# Substitutions in a nanobody designed against AlpA

Target, the phage transcriptional regulator AlpA from Chlorobiaceae: MMNVSRFYRLREIIGDRKQGIPGIVPISRAAWYAGIKEGRYPKPVKLSEKTSAWRASDIEMLVERLSKGLWNEQVEE

Starting nanobody: QVQLVESGGGVVQAGGSLRLSCAASGSISRGSVMAWYRQAPGNVRRLVAAIILLFSRKNYEDSVRGRFTISRDNAENTVSLQMNSLKPEDTAIYYCNVRRISLDGKPGSNSWGQGTQVTVSS

The predicted pose of the binder on its target:
């Protein structure tokens, strides 16, 4: 039996404005897949013949990498 | 647009504790970072603590490590800063911040609260 909590589906990643789902990295579907094609975002895995998802660890690694600059930023105003 | 409201500031004697809260209105993506900054008179605003909302990855400025704890309320867009063993040097206006991570080379967005005063008397 698969542990579904270890994977994210597309809507969980990019969100769904119409259904009020904020997503993890709210960008368009086209931008998400373009990033995958260019090697910037992780590729999905197939959970079944018609079900693709992303490993939670891959998505978390992406978010941590993208947030890295924020830890050293100083704000002057 | 996200609105942030801080609460929990005040005056406390050295060695005491305070708990700050920051409530966000509106939708925040789970990949966002929420943070506390502080600004003492005549100084720049500096990062105190931050948390990545997706999996609660936390980081702290060295001078507060072990004394301050940032945490997220599970069901709410609320982040707290528990401040223990307070020192006069911790006196500052504390600001809540939400930052969307940068994607595709574009800078992320920022939202700031109004700030809440923390004063630690010796």
């Amino acid at each position: 039996m698969m542990n579904v909590s270890r994977f994210y589906r597309l809507r969980e990643i990019i969100g769904d404005r119409k259904q009020g789902i904020p997503g993890i990295v709210p960008i368009s579907r086209a931008a998400w897949y373009a990033g995958i094609k260019e090697g910037r975002y992780p590729k999905p895995v197939k959970l079944s013949e018609k079900t693709s998802a992303w490993r939670a660890s891959d998505i978390e690694m992406l978010v941590e990498r993208l947030s890295k600059g924020l830890w050293n930023e100083q704000v002057e105003e | 647009q996200v609105q942030l409201v801080e609460s929990g500031g005040g005056v406390v004697q050295a060695g005491g504790s305070l708990r700050l809260s920051c409530a966000a209105s509106g939708s925040i993506s789970r990949g966002s970072v929420m943070a506390w900054y502080r600004q003492a008179p005549g100084n720049v605003r500096r990062l105190v603590a931050a948390i990545i909302l997706l999996f609660s990855r936390k980081n702290y400025e060295d001078s507060v490590r072990g004394r301050f704890t940032i945490s997220r309320d599970n069901a709410e867009n609320t982040v707290s800063l528990q401040m223990n063993s307070l020192k006069p040097e911790d006196t500052a206006i504390y600001y809540c911040n939400v930052r969307r991570i940068s994607l595709d080379g574009k800078p992320g967005s920022n939202s700031w609260g109004q700030g809440t005063q923390v004063t630690v008397s010796s």

The site combines a target loop around Ile24–Pro26, a helical stretch from Glu60 to Leu70, and the following loop containing Trp71, with Arg40 and Tyr41 to one side. Numbering runs sequentially along each chain, without an antibody scheme.

All structures are models, and all binding effects are predicted from them rather than measured. Each round alters the parent, the best design so far.

## Round 1

What does p.Ile52Leu do in CDR2?

Prediction: Binding is essentially unchanged. Ile52 only grazes the target's Val63, Glu64 and Ser67, while leucine, branching farther from the backbone, rests against Val63 and Trp71. The closer contact brings no evident gain, and the parent stays.

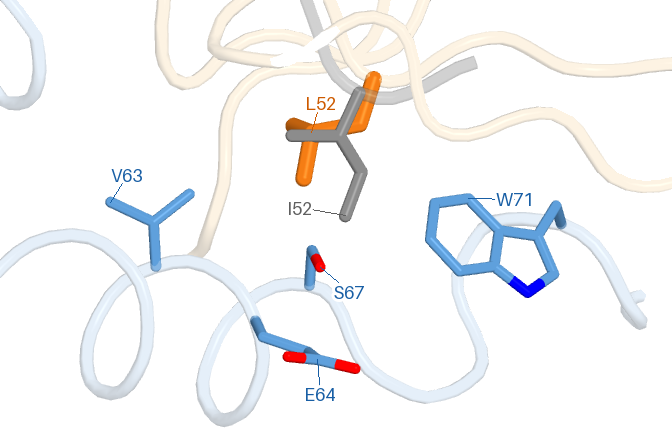
p.Ile52Leu near target Val63 and Trp71, with the old side chain gray, the new orange and target residues blue. In every panel, a dashed line is a polar contact in that particular model; the text follows the consensus of the predictions, so the two can differ.

## Round 2

How does p.Ser27Asn in CDR1 fare?

Prediction: Affinity stays about level. Serine skims the target's Pro22 and asparagine finds no lasting partner, suggesting a peripheral position. Binder Ile101 picks up target Val25, but the substitution is not kept.

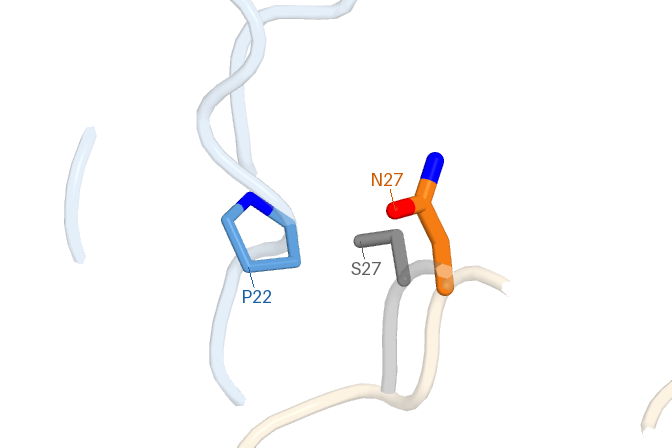
p.Ser27Asn beside target Pro22.

## Round 3

What follows from p.Ile52Thr + p.Arg57Lys, both in CDR2?

Prediction: The pair is computed to be unfavorable and is discarded. In the parent, Ile52 lies lightly against the target helix and Arg57 forms a salt bridge with target Glu64. The variant cannot be placed reliably, so neither added polarity at 52 nor the changed geometry at 57 can be singled out.

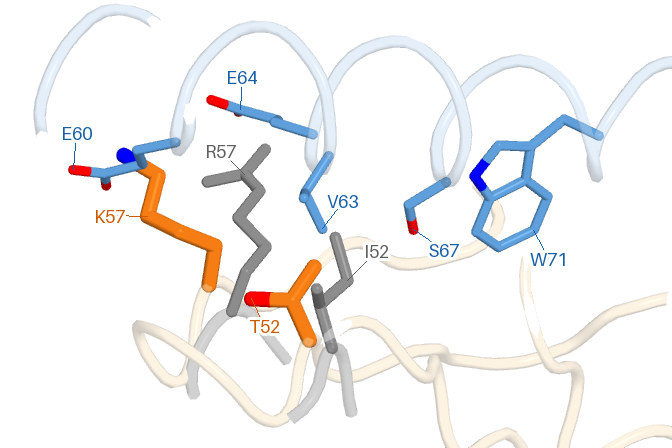
p.Ile52Thr + p.Arg57Lys with target Val63, Glu64, Ser67 and Trp71.

## Round 4

What is the effect of p.Arg100Thr in CDR3?

Prediction: The substitution is predicted to strengthen binding and enters the parent. Arginine has no stable partner, and threonine merely brushes the target's Pro26 and Leu70. Elsewhere, binder Val33 gains target Trp71, binder Val44 gains Gln74, and binder Arg99 hydrogen-bonds to the Leu70 backbone, although binder Ser29 leaves Pro26. Removing a long, unpaired charged side chain may let its neighbors settle.

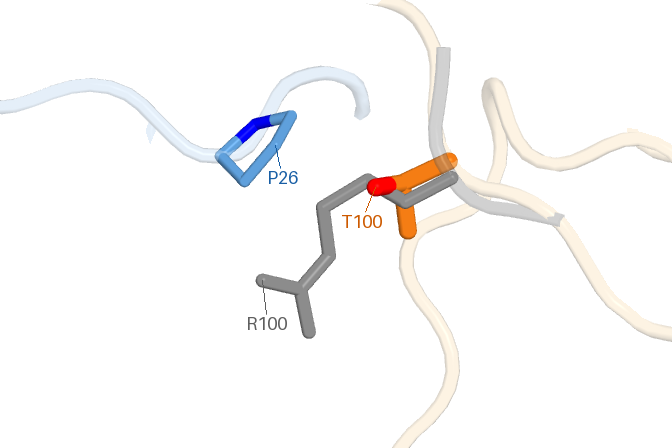
p.Arg100Thr near target Pro26.

## Round 5

How does p.Asn59Phe + p.Asp104Lys, in CDR2 and CDR3, compare?

Prediction: Affinity hardly moves, and the parent stands. Binder residue 59 contacts target Trp71 either way. Asp104 has a salt bridge to target Arg40 and a hydrogen bond to Tyr41; lysine instead pairs with Glu38, close to Arg40's like charge. The binder framework also loses contacts with target Gln74 and Val75, so gains and losses may cancel.

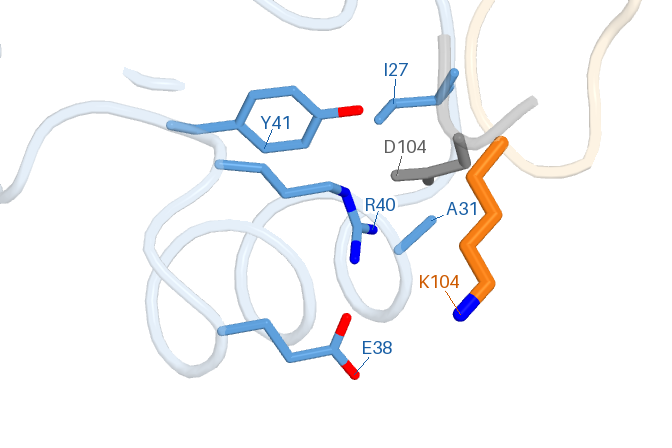
p.Asp104Lys among target Glu38, Arg40 and Tyr41.

## Round 6

What happens with p.Ala50Arg + p.Asp104Trp, in CDR2 and CDR3?

Prediction: Predicted binding is weaker, so neither is retained. Arg50 touches target Trp71, as alanine does. Trp104 abandons the target's Arg40 and Tyr41 to lie along Gly15–Arg17, Ile21, Pro22, Pro26 and Ile27, with hydrogen bonds to the target backbone. Meanwhile binder Leu54 loses Glu60 and the framework loses Gln74. Either bulky residue could be shifting the pose.

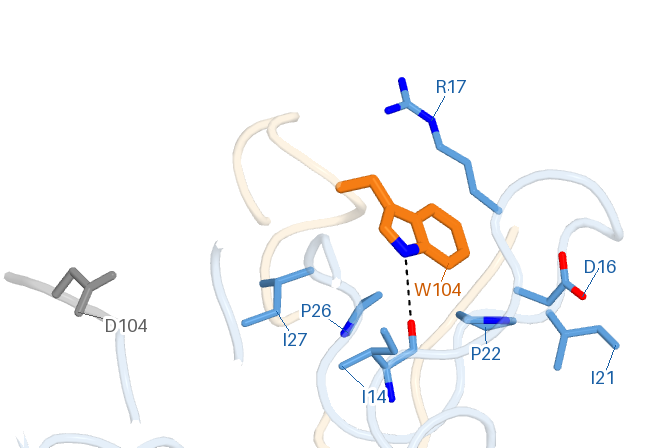
p.Asp104Trp with target Ile14, Asp16, Arg17, Pro22 and Pro26, the old binder overlaid on the new pose.

## Round 7

What comes of p.Val33Trp + p.Ser102Trp, in CDR1 and CDR3?

Prediction: Predicted affinity is far lower, and the pair is dropped. The parent's Val33 nestles against target Leu70 and Trp71, while Ser102 has no regular contact. No dependable binding mode emerges for the variant. Crowding at 33 is plausible, but the tryptophan at 102 could also be responsible.

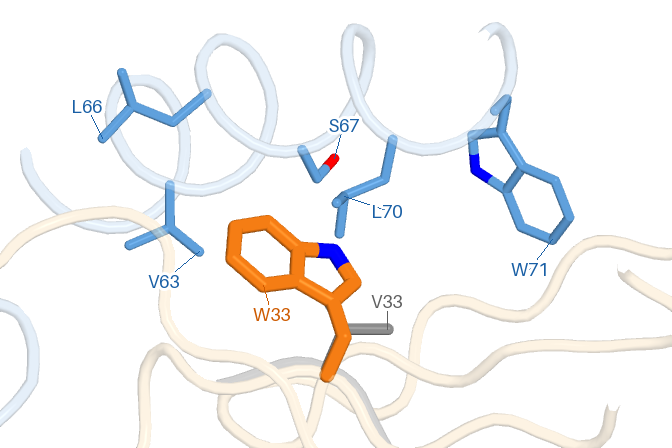
p.Val33Trp near target Leu70 and Trp71.

## Round 8

What does p.Ser27Arg do in CDR1?

Prediction: The substitution is computed to be neutral and is not adopted. Where serine grazes target Pro22, arginine lies against Gly20 and Pro22 and hydrogen-bonds to the Gly20 backbone. Such rim contacts may only just repay the cost of restraining a flexible side chain.

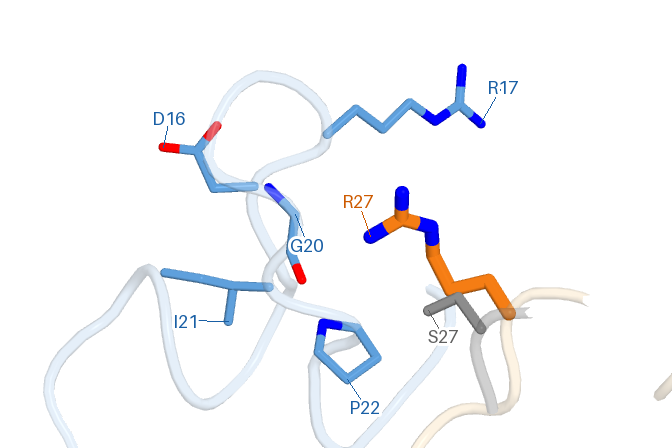
p.Ser27Arg beside target Gly20 and Pro22.

## Round 9

How does p.Phe55Thr + p.Ser109Glu, in CDR2 and CDR3, fare?

Prediction: Predicted binding is stronger, and both are carried forward. Phe55 leans on target Glu60; threonine keeps that contact and hydrogen-bonds to Glu64, while binder Ile52 gains Ser67. A hydroxyl plausibly suits this acidic patch better than an aromatic ring. Residue 109 has no persistent target contact in either form, though its contribution cannot be separated.

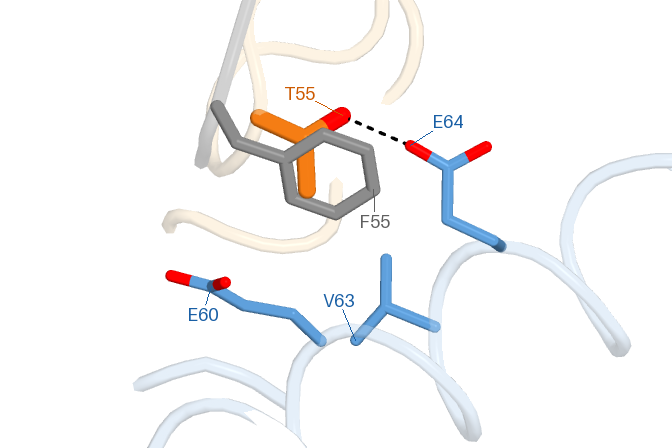
p.Phe55Thr facing target Glu60, Val63 and Glu64.

## Round 10

What is the effect of p.Asp104Leu in CDR3?

Prediction: This is predicted to impair binding severely, so aspartate stays. In this parent's model, Asp104 only skims target Ile27 and Ala31, so a lost salt bridge is not a clear explanation. Leucine settles on Ala31, but binder Ile101 loses Val63 and binder Leu103 loses Leu66. The hydrophobic replacement may draw CDR3 away from the helix.

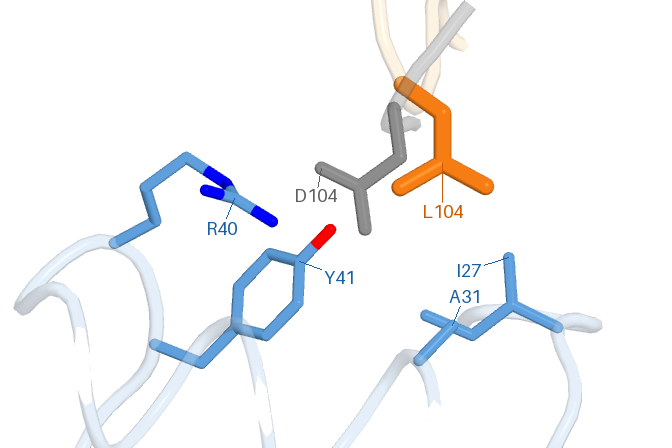
p.Asp104Leu among target Ile27, Ala31, Arg40 and Tyr41.

## Round 11

What follows from p.Arg99Met in CDR3?

Prediction: Binding is about the same, and the parent is unchanged. Both side chains lie against target Leu70, suggesting that a long nonpolar stem serves here even without a charged tip.

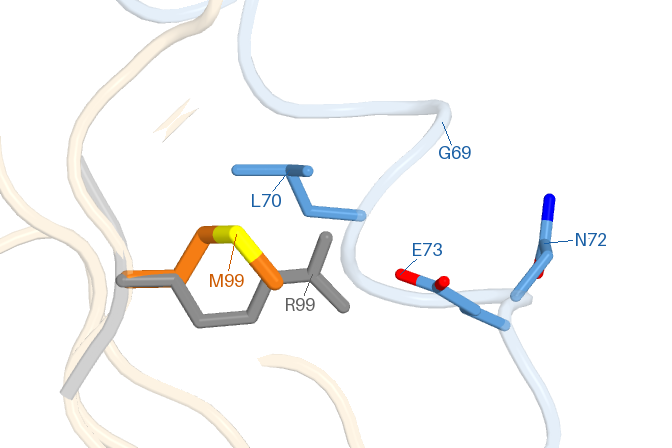
p.Arg99Met near target Leu70 and Glu73.

## Round 12

How does p.Ser29Ile in CDR1 compare?

Prediction: The substitution is computed to be favorable and joins the parent. Serine makes only glancing contact with the target loop, whereas isoleucine fits against Ile24, Val25 and Pro26. Covering this nonpolar patch is the likely benefit. Binder Ile101 also trades target Val63 for Val25.

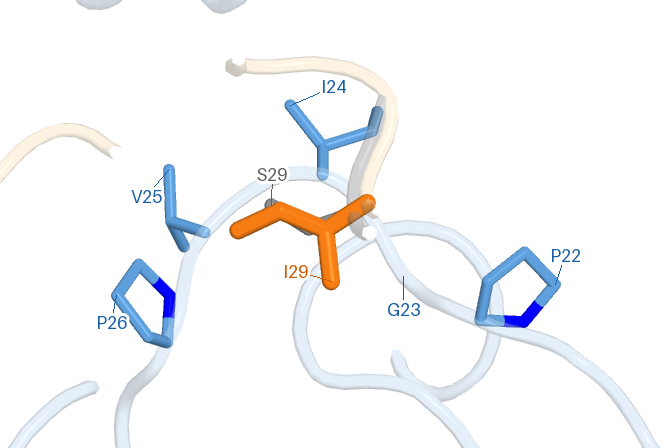
p.Ser29Ile along target Pro22 to Pro26.

## Round 13

What happens with p.Ile52Leu + p.Arg99Lys, in CDR2 and CDR3?

Prediction: Predicted affinity is higher, and both are kept. Leu52 retains target Glu64 and exchanges Ser67 for the more hydrophobic Val63 and Trp71. Lys99 stays on target Leu70 but lacks the salt bridge arginine makes with Glu73 in this model. Since leucine alone was neutral in round 1, the gain could reflect lysine, the pairing or the changed parent.

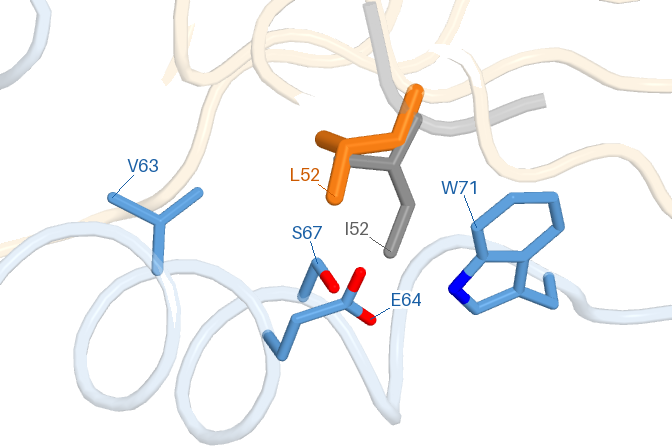
p.Ile52Leu with target Val63, Glu64, Ser67 and Trp71.

## Round 14

What comes of p.Ile29Pro + p.Thr55Gly, in CDR1 and CDR2?

Prediction: The pair is predicted to weaken binding and is set aside. Ile29 spans target Gly23–Pro26, but proline reaches only Pro26. Glycine gives up threonine's contact with target Glu60 and its hydrogen bond to Glu64. Binder Arg30 also nears the like-charged target Arg6. Both substitutions remove contacts, so either could contribute.

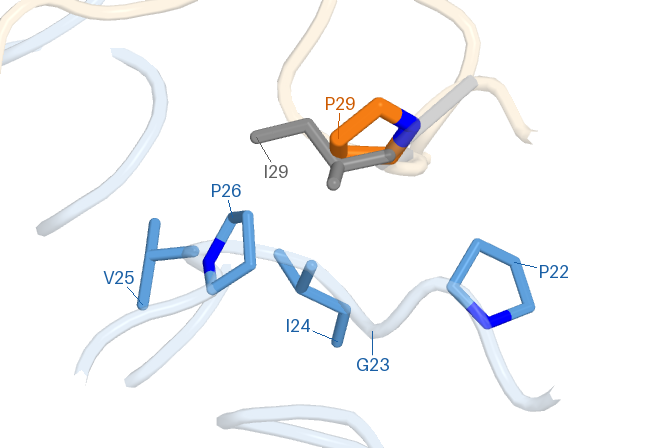
p.Ile29Pro along target Pro22 to Pro26.

## Round 15

What does p.Ser27Tyr + p.Val33Ala do in CDR1?

Prediction: Predicted binding is weaker, and the parent remains. Tyrosine loses serine's faint contact with target Pro22, while alanine keeps Trp71 but falls short of Leu70. Because position 27 tolerated earlier substitutions, the smaller residue at 33 is the likelier cause, though it is not tested alone.

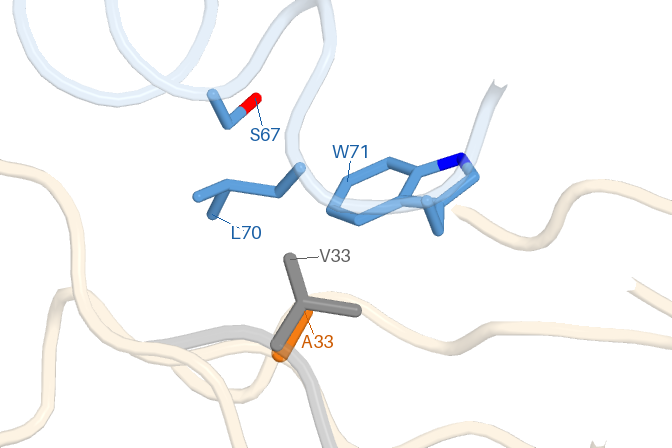
p.Val33Ala near target Ser67, Leu70 and Trp71.

## Round 16

How does p.Ile101Leu in CDR3 fare?

Prediction: Affinity shows no clear change, so isoleucine stays. Both residues contact the target's Pro26, Leu66 and Ser67; leucine swaps Val25 for Val63 and Leu70. Binder Asp104 loses its hydrogen bond to target Tyr41 and moves onto Ile27 and Ala31. This hydrophobic surface seems to accept either shape.

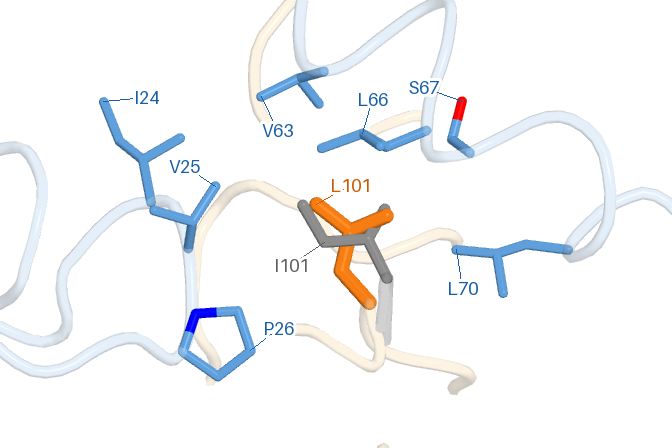
p.Ile101Leu among target Val25, Pro26, Val63, Leu66 and Leu70.

## Round 17

What is the effect of p.Asp104Asn in CDR3?

Prediction: Binding is little affected, and the parent is retained. Aspartate's salt bridge to target Arg40 and hydrogen bond to Tyr41 give way to light contacts with those residues, Ile27 and Ala31. The negative charge appears dispensable when a similarly sized polar residue replaces it.

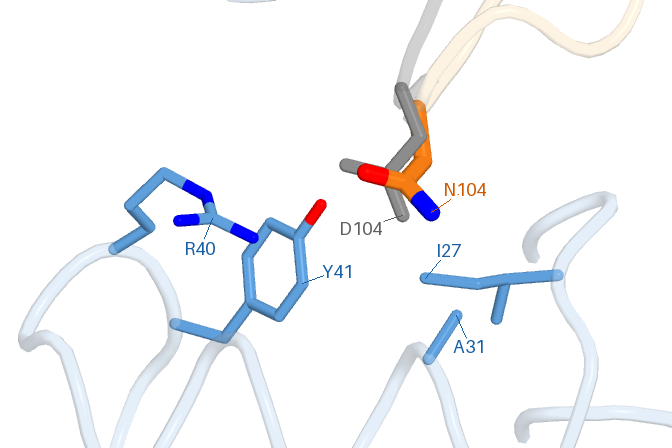
p.Asp104Asn among target Ile27, Ala31, Arg40 and Tyr41.

## What the target wants

The best design comes from round 13 and carries p.Ser29Ile + p.Ile52Leu + p.Phe55Thr + p.Arg99Lys + p.Arg100Thr + p.Ser109Glu. Its predicted binding is far stronger than the starting nanobody's, and its interface is modelled with confidence.

Final nanobody: QVQLVESGGGVVQAGGSLRLSCAASGSIIRGSVMAWYRQAPGNVRRLVAAILLLTSRKNYEDSVRGRFTISRDNAENTVSLQMNSLKPEDTAIYYCNVKTISLDGKPGENSWGQGTQVTVSS

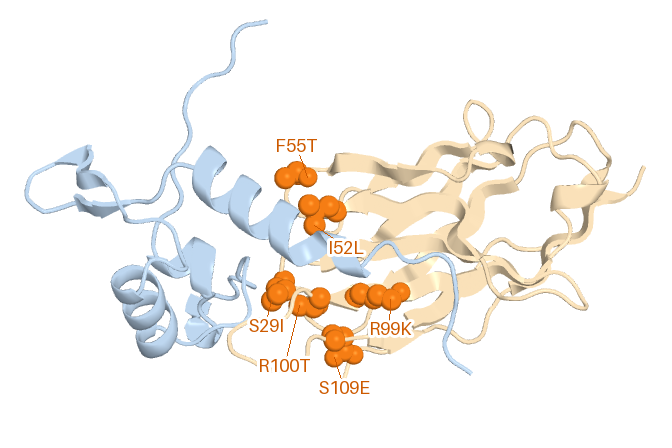
The final complex, with the target pale blue, the binder pale orange and side chains that differ from the start as orange spheres.

The predictions favor aliphatic side chains across the target's nonpolar surface: binder Ile29 on the Ile24–Pro26 loop, Val33 on Leu70 and Trp71, Leu52 on Val63 and Trp71, and isoleucine or leucine at 101 between loop and helix. Binder Leu54 and Leu103, backbone hydrogen bonds from residues 30 and 31, and framework contacts along target Asn72–Val75 complete this surface but were not varied.

At the target's Glu64, the models favor hydrogen-bond donors, supplied by binder Thr55 and Arg57. They prefer threonine to arginine at binder position 100, accept several long side chains at 99 and show little preference at 27. Position 104 appears best kept polar, without needing a negative charge.

The clearest substitution to avoid is leucine at 104. With less certainty, because these were tested in pairs, the predictions also disfavor tryptophan at 104, much larger or smaller residues at 33, and trimming away the contacts at 29 and 55.